The target is a bacterial peptidyl-prolyl cis-trans isomerase.

Target sequence: MTIDAGKQYTATIETEKGNMVVELFAKDVPKTVNNFVFLAREGFYDGSTFHRVIPGFMAQGGDPTGTGMGNAGYRFDDEFTEHKHEAGTLSMANSGPNTNSAQFFITFTPQHGLDNKHSVFGQLIEGMDVLESLTPRDPSKNPQFTGDKILRVTIEEK

Starting nanobody, numbered sequentially along the chain: QVQLVESGGALVQPGGSLRLSCAASGFVSGFIHARWYRQAPGKEREWVAGINLFNGFTSYEDSVKGRFTISRDDARNTVYLQMNSLKPEDTAVYYCAKMEIIAEGYAETYWGQGTQVTVSS

Structure prediction before any mutation:
């Protein structure tokens, strides 16, 4: 555990379209927040993309391969809490129960169908306009362009 | 047992060029990025350039942008730093580093022993 769950954590997701700032729920969701902070600090997300952006639903990223199949080389258990999928919610992508790795998404709108199926670990506090500006991209349609780049993810500890 | 070996350091005149190489020996898969650092006498080691090995994304410290280029040759398991328009302030020992995620919350960074670059008239 590289975080102190008693401290406040924010992440700045720097993109080609501007910056998004998220509050991370370190106290309530410590394992998932620790994983995100670890990967961010190691530069895992540098140059990755929002490879799946579905208007009205969510923007997904955190795969440095850009294919949707990339991961950190490990999986870890879900952390379900009272935090629910509202607009601007930061949550873990997965391929079923207890398959969290590196990929995450930010919701455009409330997504009750995802509650208790994806681990919510943060909330967008700045940059909703940046989130809404991300280029729509549906991998199932074999797009011929890459998603908007995440230049880096920086962590502030308070 | 992974070993990184830097080469290509030399004494050059201001305005000159050098190409540093960082070769990895041993069988390795799963490095997520490679980075070059440098350390001048009496100073702390500083980051110079990096490359994401999944997607080729490169980044540079401001003082070297436009002069230095990081690149790779995956077939030779080698990372390069092309240094152009060298200045006396670029004088340092240059280190390459590669990082691998070993397990949840645990990354291992492999370092070379460094190669000396000296820029002087």
């Amino acid at each position: 555990m590289t975080i102190d769950a008693g401290k406040q954590y924010t992440a700045t997701i720097e993109t080609e379209k501007g910056n998004m700032v998220v509050e991370l729920f370190a106290k309530d969701v410590p394992k998932t927040v620790n994983n995100f902070v670890f990967l961010a600090r190691e530069g895992f997300y540098d140059g990755s993309t929002f490879h799946r952006v579905i208007p009205g639903f969510m923007a997904q990223g955190g795969d440095p391969t850009g294919t949707g199949m990339g991961n950190a080389g490990y999986r870890f258990d879900d952390e379900f809490t009272e935090h629910k999928h509202e607009a601007g919610t930061l949550s873990m992508a997965n391929s079923g129960p207890n398959t969290n790795s590196a990929q995450f998404f930010i919701t455009f709108t409330p997504q009750h169908g995802l509650d208790n199926k994806h681990s919510v670990f943060g909330q967008l506090i700045e940059g909703m306009d940046v989130l809404e500006s991300l280029t729509p991209r549906d991998p199932s349609k074999n797009p011929q362009f890459t998603g908007d780049k995440i230049l880096r993810v920086t962590i502030e500890e308070k | 047992q992974v070993q990184l070996v830097e080469s290509g350091g030399a004494l050059v005149q201001p305005g000159g060029s050098l190409r540093l190489s960082c070769a990895a020996s041993g069988f390795v898969s799963g490095f997520i990025h490679a980075r070059w650092y440098r350390q001048a006498p009496g100073k702390e080691r500083e980051w110079v350039a990096g490359i994401n090995l999944f997607n080729g994304f490169t980044s540079y410290e401001d003082s070297v942008k436009g002069r230095f280029t990081i690149s790779r040759d995956d077939a030779r398991n080698t990372v390069y730093l092309q240094m152009n328009s060298l200045k006396p302030e670029d004088t340092a020992v240059y280190y390459c580093a590669k990082m691998e995620i070993i397990a949840e919350g645990y990354a291992e960074t492999y370092w070379g022993q460094g190669t000396q670059v000296t820029v002087s008239s």

All structures and binding effects described here are computed, not measured.

## Mutant 1: N55T, F57H

If we introduce N55T and F57H, predicted binding loosens, and the starting nanobody remains the baseline. In its CDR2, N55 hydrogen-bonds to the backbone of target G47 and P64, while F57 rests against target D46, G47, K149 and L151. The mutant cannot be placed reliably on the target. Threonine's shorter reach and histidine's greater polarity are both plausible causes.

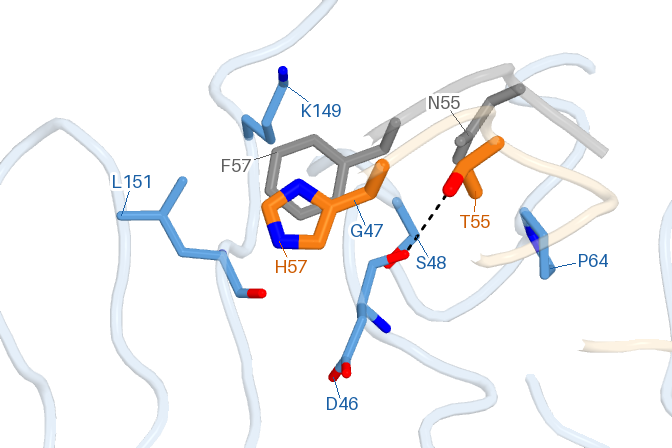
Binder N55T and F57H near target D46, G47, P64, K149 and L151, with old side chains gray, new ones orange and target residues blue. Dashes in these pictures mark polar contacts in a single prediction; only those that persist from model to model count as bonds in the text.

## Mutant 2: F54I, I101Y, Y106A

Carrying F54I, I101Y and Y106A, the nanobody is predicted to bind less readily, and the baseline stands. Binder F54 originally contacts target F44 and P64, binder I101 lies against target F38, F44 and Y74, and binder Y106 grazes target F38. No dependable complex emerges. Tyrosine at 101 may crowd the aromatic patch, although its effect is not isolated.

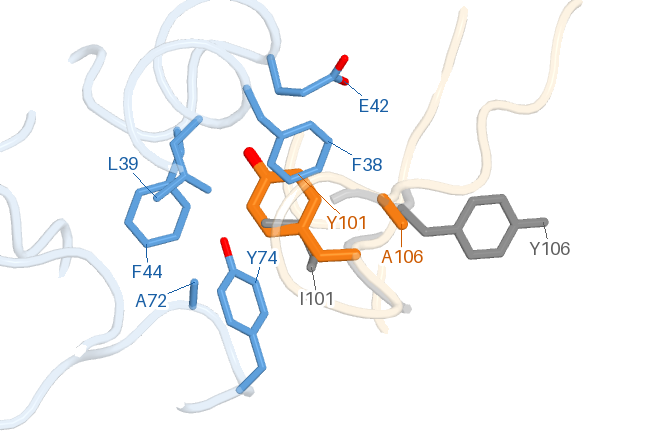
Binder I101Y and Y106A near target F38, E42, F44 and Y74.

## Mutant 3: N55T, E104Q, G105P

Following N55T, E104Q and G105P, predicted affinity falls sharply relative to the baseline, which is kept. The substitutions involve the backbone-binding N55 and two CDR3 residues: E104, against target Y74 and F76, and G105, in light contact with target F38 and Y74. The new binding geometry is uncertain, but proline could distort CDR3, compounding any cost of N55T.

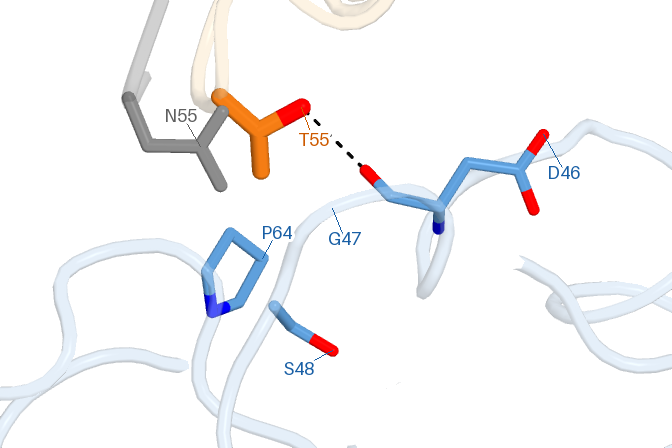
Binder N55T near target D46, G47, S48 and P64.

## Mutant 4: E104P

E104P roughly matches the baseline in predicted binding and is not carried forward. Proline keeps the contact with target Y74 and gives up the one with target F76. This suggests that glutamate's charge brings little net benefit beside these rings.

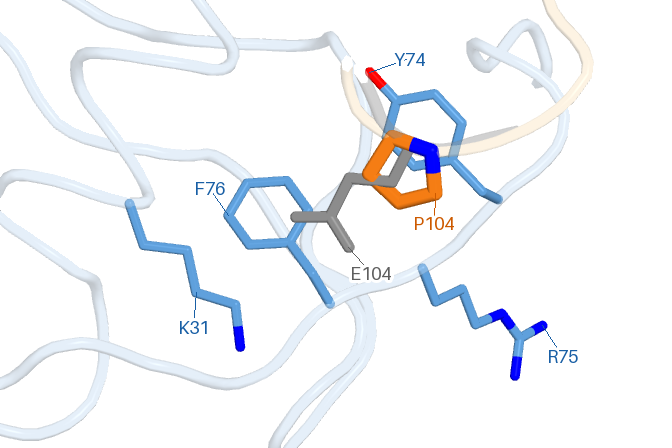
Binder E104P near target K31, Y74, R75 and F76.

## Mutant 5: R35S, F54Y, A107L

If we introduce R35S, F54Y and A107L, modelled binding is much looser, and none is retained. In the baseline, binder R35 skims target E42, G43 and D46, binder F54 meets target F44 and P64, and binder A107 sits against target F38 and E42. The mutant has no reliable placement. Leucine may be too large for position 107, but the other substitutions could also be responsible.

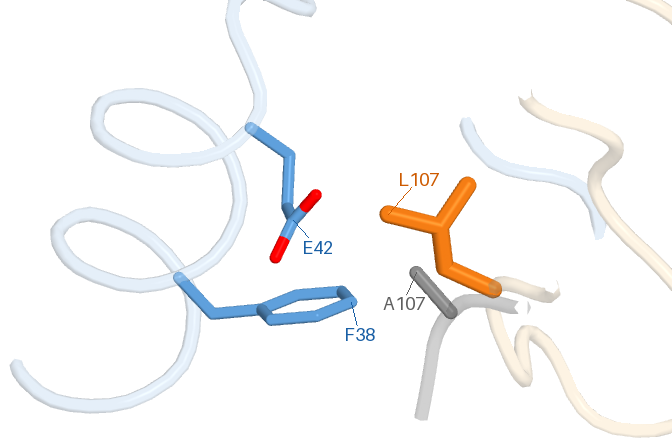
Binder A107L, superimposed on the baseline pose, near target F38 and E42.

## Mutant 6: M99A

With M99A, the nanobody is predicted to bind far more readily, and this mutant becomes the baseline. Methionine in CDR3 lies against target E42, whereas alanine hardly reaches it. In CDR1, however, H33 gains a further hydrogen bond to that glutamate and I32 comes into contact with it. Removing bulk probably gives the carboxylate access to a polar partner.

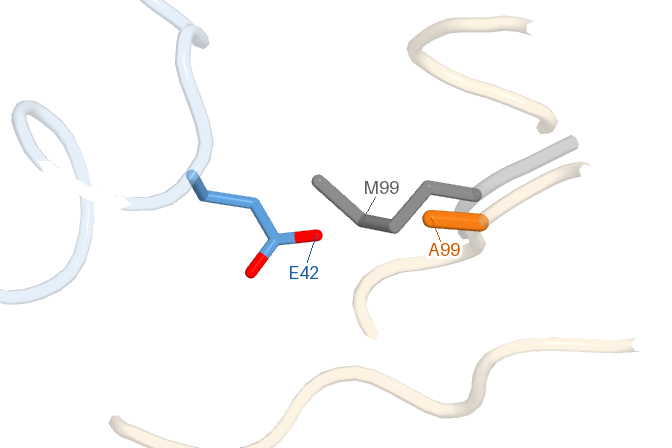
Binder M99A beside target E42.

## Mutant 7: N52D, G105Y, Y106F

Following N52D, G105Y and Y106F, computed affinity drops steeply, leaving the baseline unchanged. Beforehand, binder N52 hydrogen-bonds to the backbone of target F44 and D46, while binder G105 and Y106 make only glancing contacts around target F38. The new contacts cannot be assigned with confidence. Aspartate lacks asparagine's donor group and tyrosine needs far more room than glycine, so either could explain the loss.

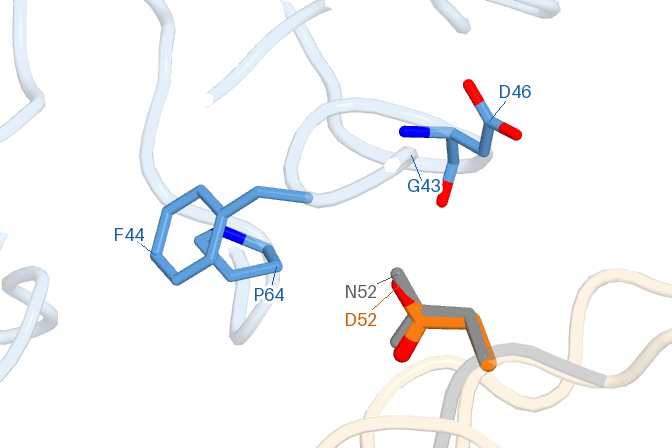
Binder N52D, superimposed on the baseline pose, near target G43, F44, D46 and P64.

## Mutant 8: A99H

A99H greatly underperforms the baseline in predicted binding, so alanine stays. Alanine's light contact with target E42 goes, and histidine makes no persistent contact of its own. Binder H33 loses its added hydrogen bond to target E42 and engages target G43, while binder N52 loses its bond to the backbone of target F44. As with methionine, a large residue at 99 appears to hinder its neighbours.

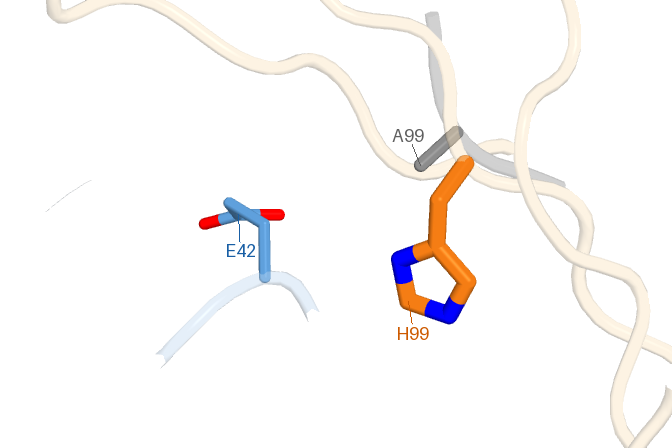
Binder A99H beside target E42.

## Mutant 9: F54G, E104P

If we introduce F54G and E104P, we expect looser binding, and neither is kept. Binder G54 loses the ring's contact with target F44 and only brushes target P64 and T65. Binder P104 again retains target Y74 but not F76. Because E104P alone is about neutral on the starting sequence, lost hydrophobic contact at 54 is the likelier cause.

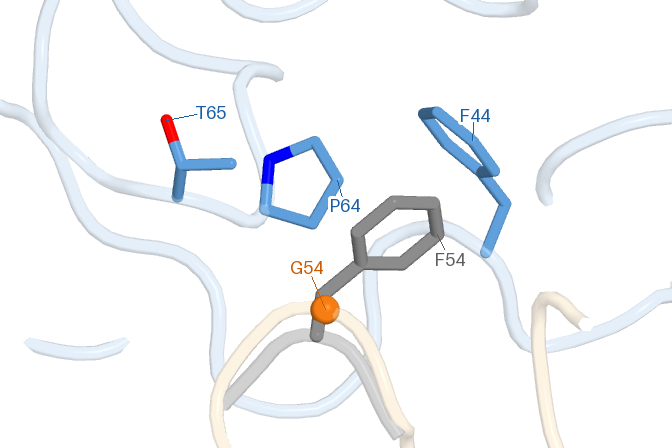
Binder F54G near target F44, P64 and T65.

## Mutant 10: F57L, G105I

Bearing F57L and G105I, the nanobody is predicted to bind much less readily, and the baseline holds. Binder F57 originally spans target D46, G47, K149 and L151, and binder G105 lightly touches target T2, N34, F38 and Y74. Without a trustworthy model of the new complex, the cause stays open. Leucine may cover less surface than the ring, or isoleucine may not fit where glycine does.

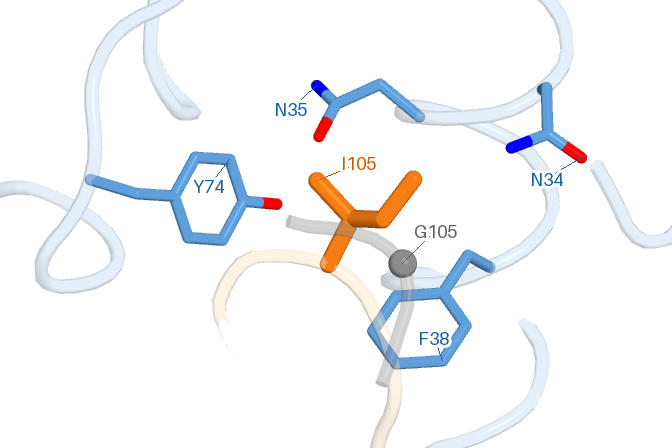
Binder G105I near target N34, N35, F38 and Y74.

## Mutant 11: I32Y, N55K, F57V

Predicted affinity following I32Y, N55K and F57V decreases greatly, and the set is dropped. In the baseline, binder I32 contacts target E42, binder N55 bonds to the backbone of target D46, G47 and P64, and binder F57 covers the adjoining surface. The mutant's orientation is unresolved. Lysine is unlikely to reproduce the compact amide's hydrogen bonds, and valine has less reach than phenylalanine, though no single cause is established.

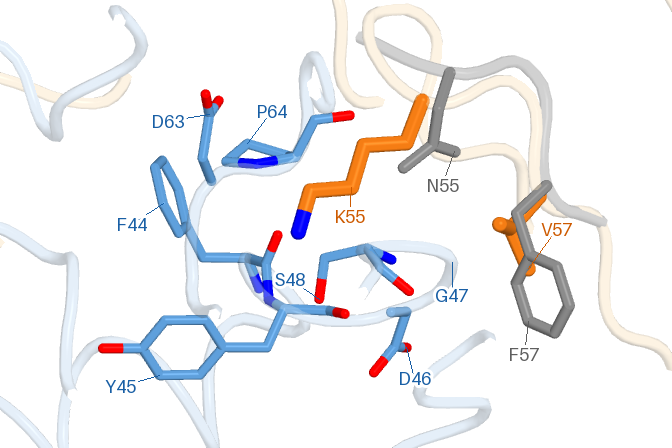
Binder N55K and F57V, superimposed on the baseline pose, near target F44, D46, G47 and P64.

## Mutant 12: F54L, Y106E

The pair F54L and Y106E outperforms the baseline in predicted binding and is carried forward with M99A. Binder L54 preserves the contacts with target F44 and P64, so a ring seems unnecessary there. Binder E106, like the tyrosine before it, only grazes target F38, and binder I32 loses its packing against target E42. These contacts do not explain the gain or assign it to either substitution.

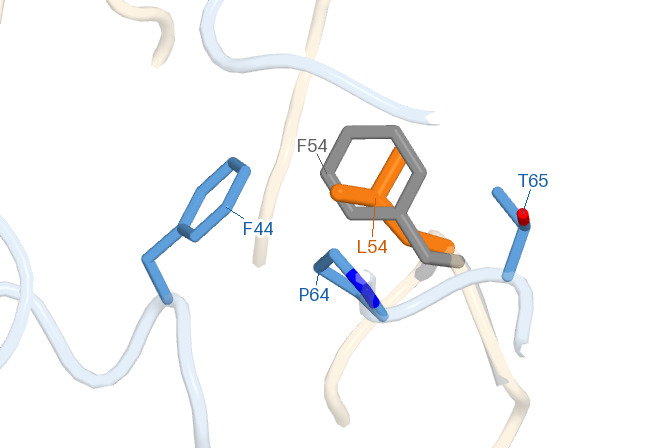
Binder F54L near target F44, P64 and T65.

## Mutant 13: H33R, E100R, E104F

If we introduce H33R, E100R and E104F, predicted binding tightens, and all three enter the baseline. Binder R33 keeps histidine's hydrogen bond to the backbone of target E42 and forms a salt bridge with its side chain. Binder F104 retains target Y74 and F76 and also reaches target K31 and N35. Binder position 100 has no lasting target contact before or after.

Elsewhere, binder R35 moves its hydrogen bond from the backbone of target E42 to that of R41, and binder N52 gains one to the backbone of target G43. Charge pairing and broader aromatic packing are both plausible contributors, but neither is tested alone.

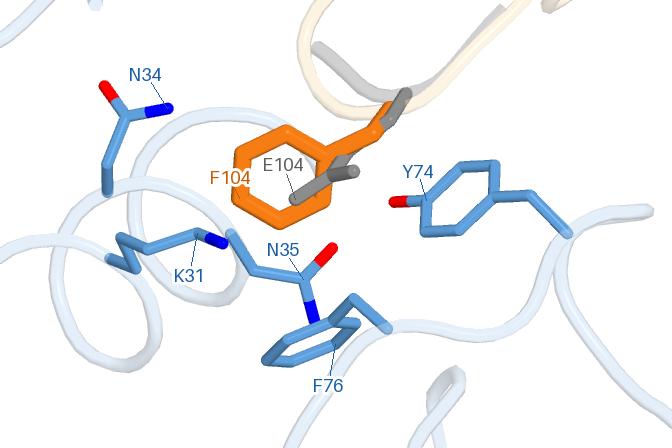
Binder E104F near target K31, N34, N35, Y74 and F76.

## Mutant 14: N52L, A107V

With N52L and A107V, the nanobody is expected to bind far less readily, so the baseline is retained. Binder L52 exchanges hydrogen bonds to the backbone of target G43, F44 and D46 for packing against target F44 and P64. Binder V107 contacts target F38 and E42, as alanine does. Binder R35 also loses its bond to target R41, and binder N55 its packing against target G47. The lost hydrogen bonds probably matter, although valine's bulk may contribute.

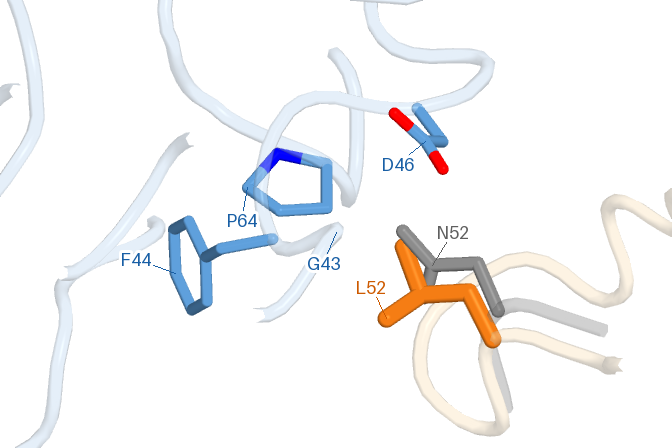
Binder N52L near target G43, F44, D46 and P64.

## Mutant 15: L54F, F57V, G105V

Following L54F, F57V and G105V, computed affinity falls far below the baseline, and none is adopted. Binder F54 meets target F44 and P64, as leucine does. Binder V57 keeps target G47 but loses D46, K149 and L151, while binder V105 presses against target N35 and F38 where glycine makes only light contacts. Reduced coverage at 57 is a likely cause, possibly along with loop strain at 105.

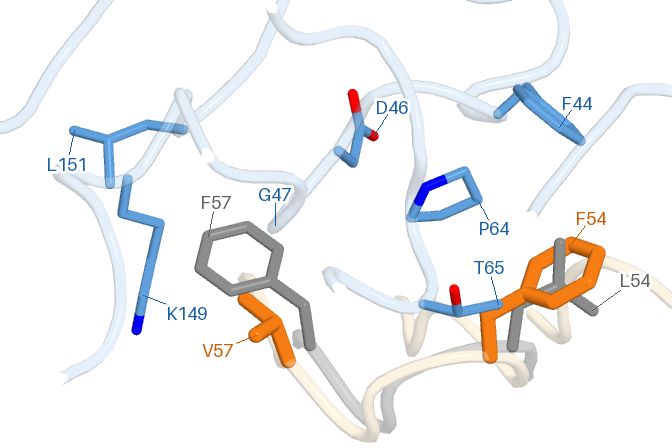
Binder F57V and L54F near target F44, D46, G47, P64, K149 and L151.

## Final design and target preferences

The best design is mutant 13, which carries H33R, F54L, M99A, E100R, E104F and Y106E. It has a confidently modelled interface and is predicted to bind far better than the starting nanobody.

Final sequence: QVQLVESGGALVQPGGSLRLSCAASGFVSGFIRARWYRQAPGKEREWVAGINLLNGFTSYEDSVKGRFTISRDDARNTVYLQMNSLKPEDTAVYYCAKARIIAFGEAETYWGQGTQVTVSS

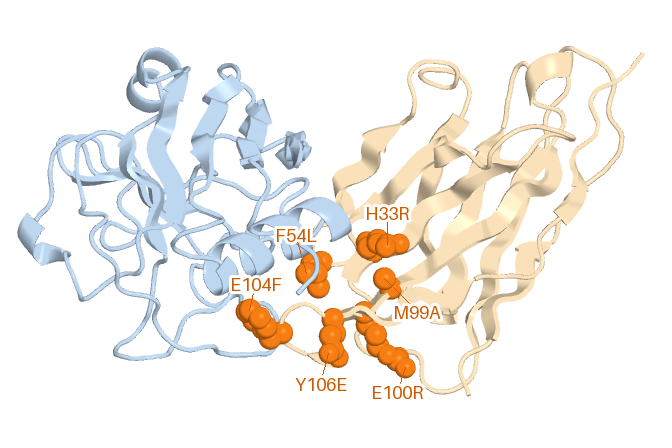
The whole final complex, with the target pale blue, the binder pale orange and side chains that differ from the start as orange spheres.

Around target E42, the predictions favor a hydrogen-bonding or positively charged partner at binder position 33 and a small residue at 99. Alanine at 99 has the most direct support, since single substitutions place it far above both methionine and histidine. Along the target backbone at G43, F44, D46, G47 and P64, they favor compact neutral amides at binder positions 52 and 55, with binder R35 adding a bond to the backbone of target R41.

The favored packing residues are hydrophobic. Binder L54 meets target F44 and P64, binder F57 extends to target K149 and L151, and binder I101 and F104 together cover target F38, F44, Y74 and F76.

The predictions argue against bulk at binder position 99 and against removing the side chain at 54. They also disfavor replacing binder N52, N55 or F57 and enlarging binder I101, G105 or A107, although that evidence comes only from combined substitutions.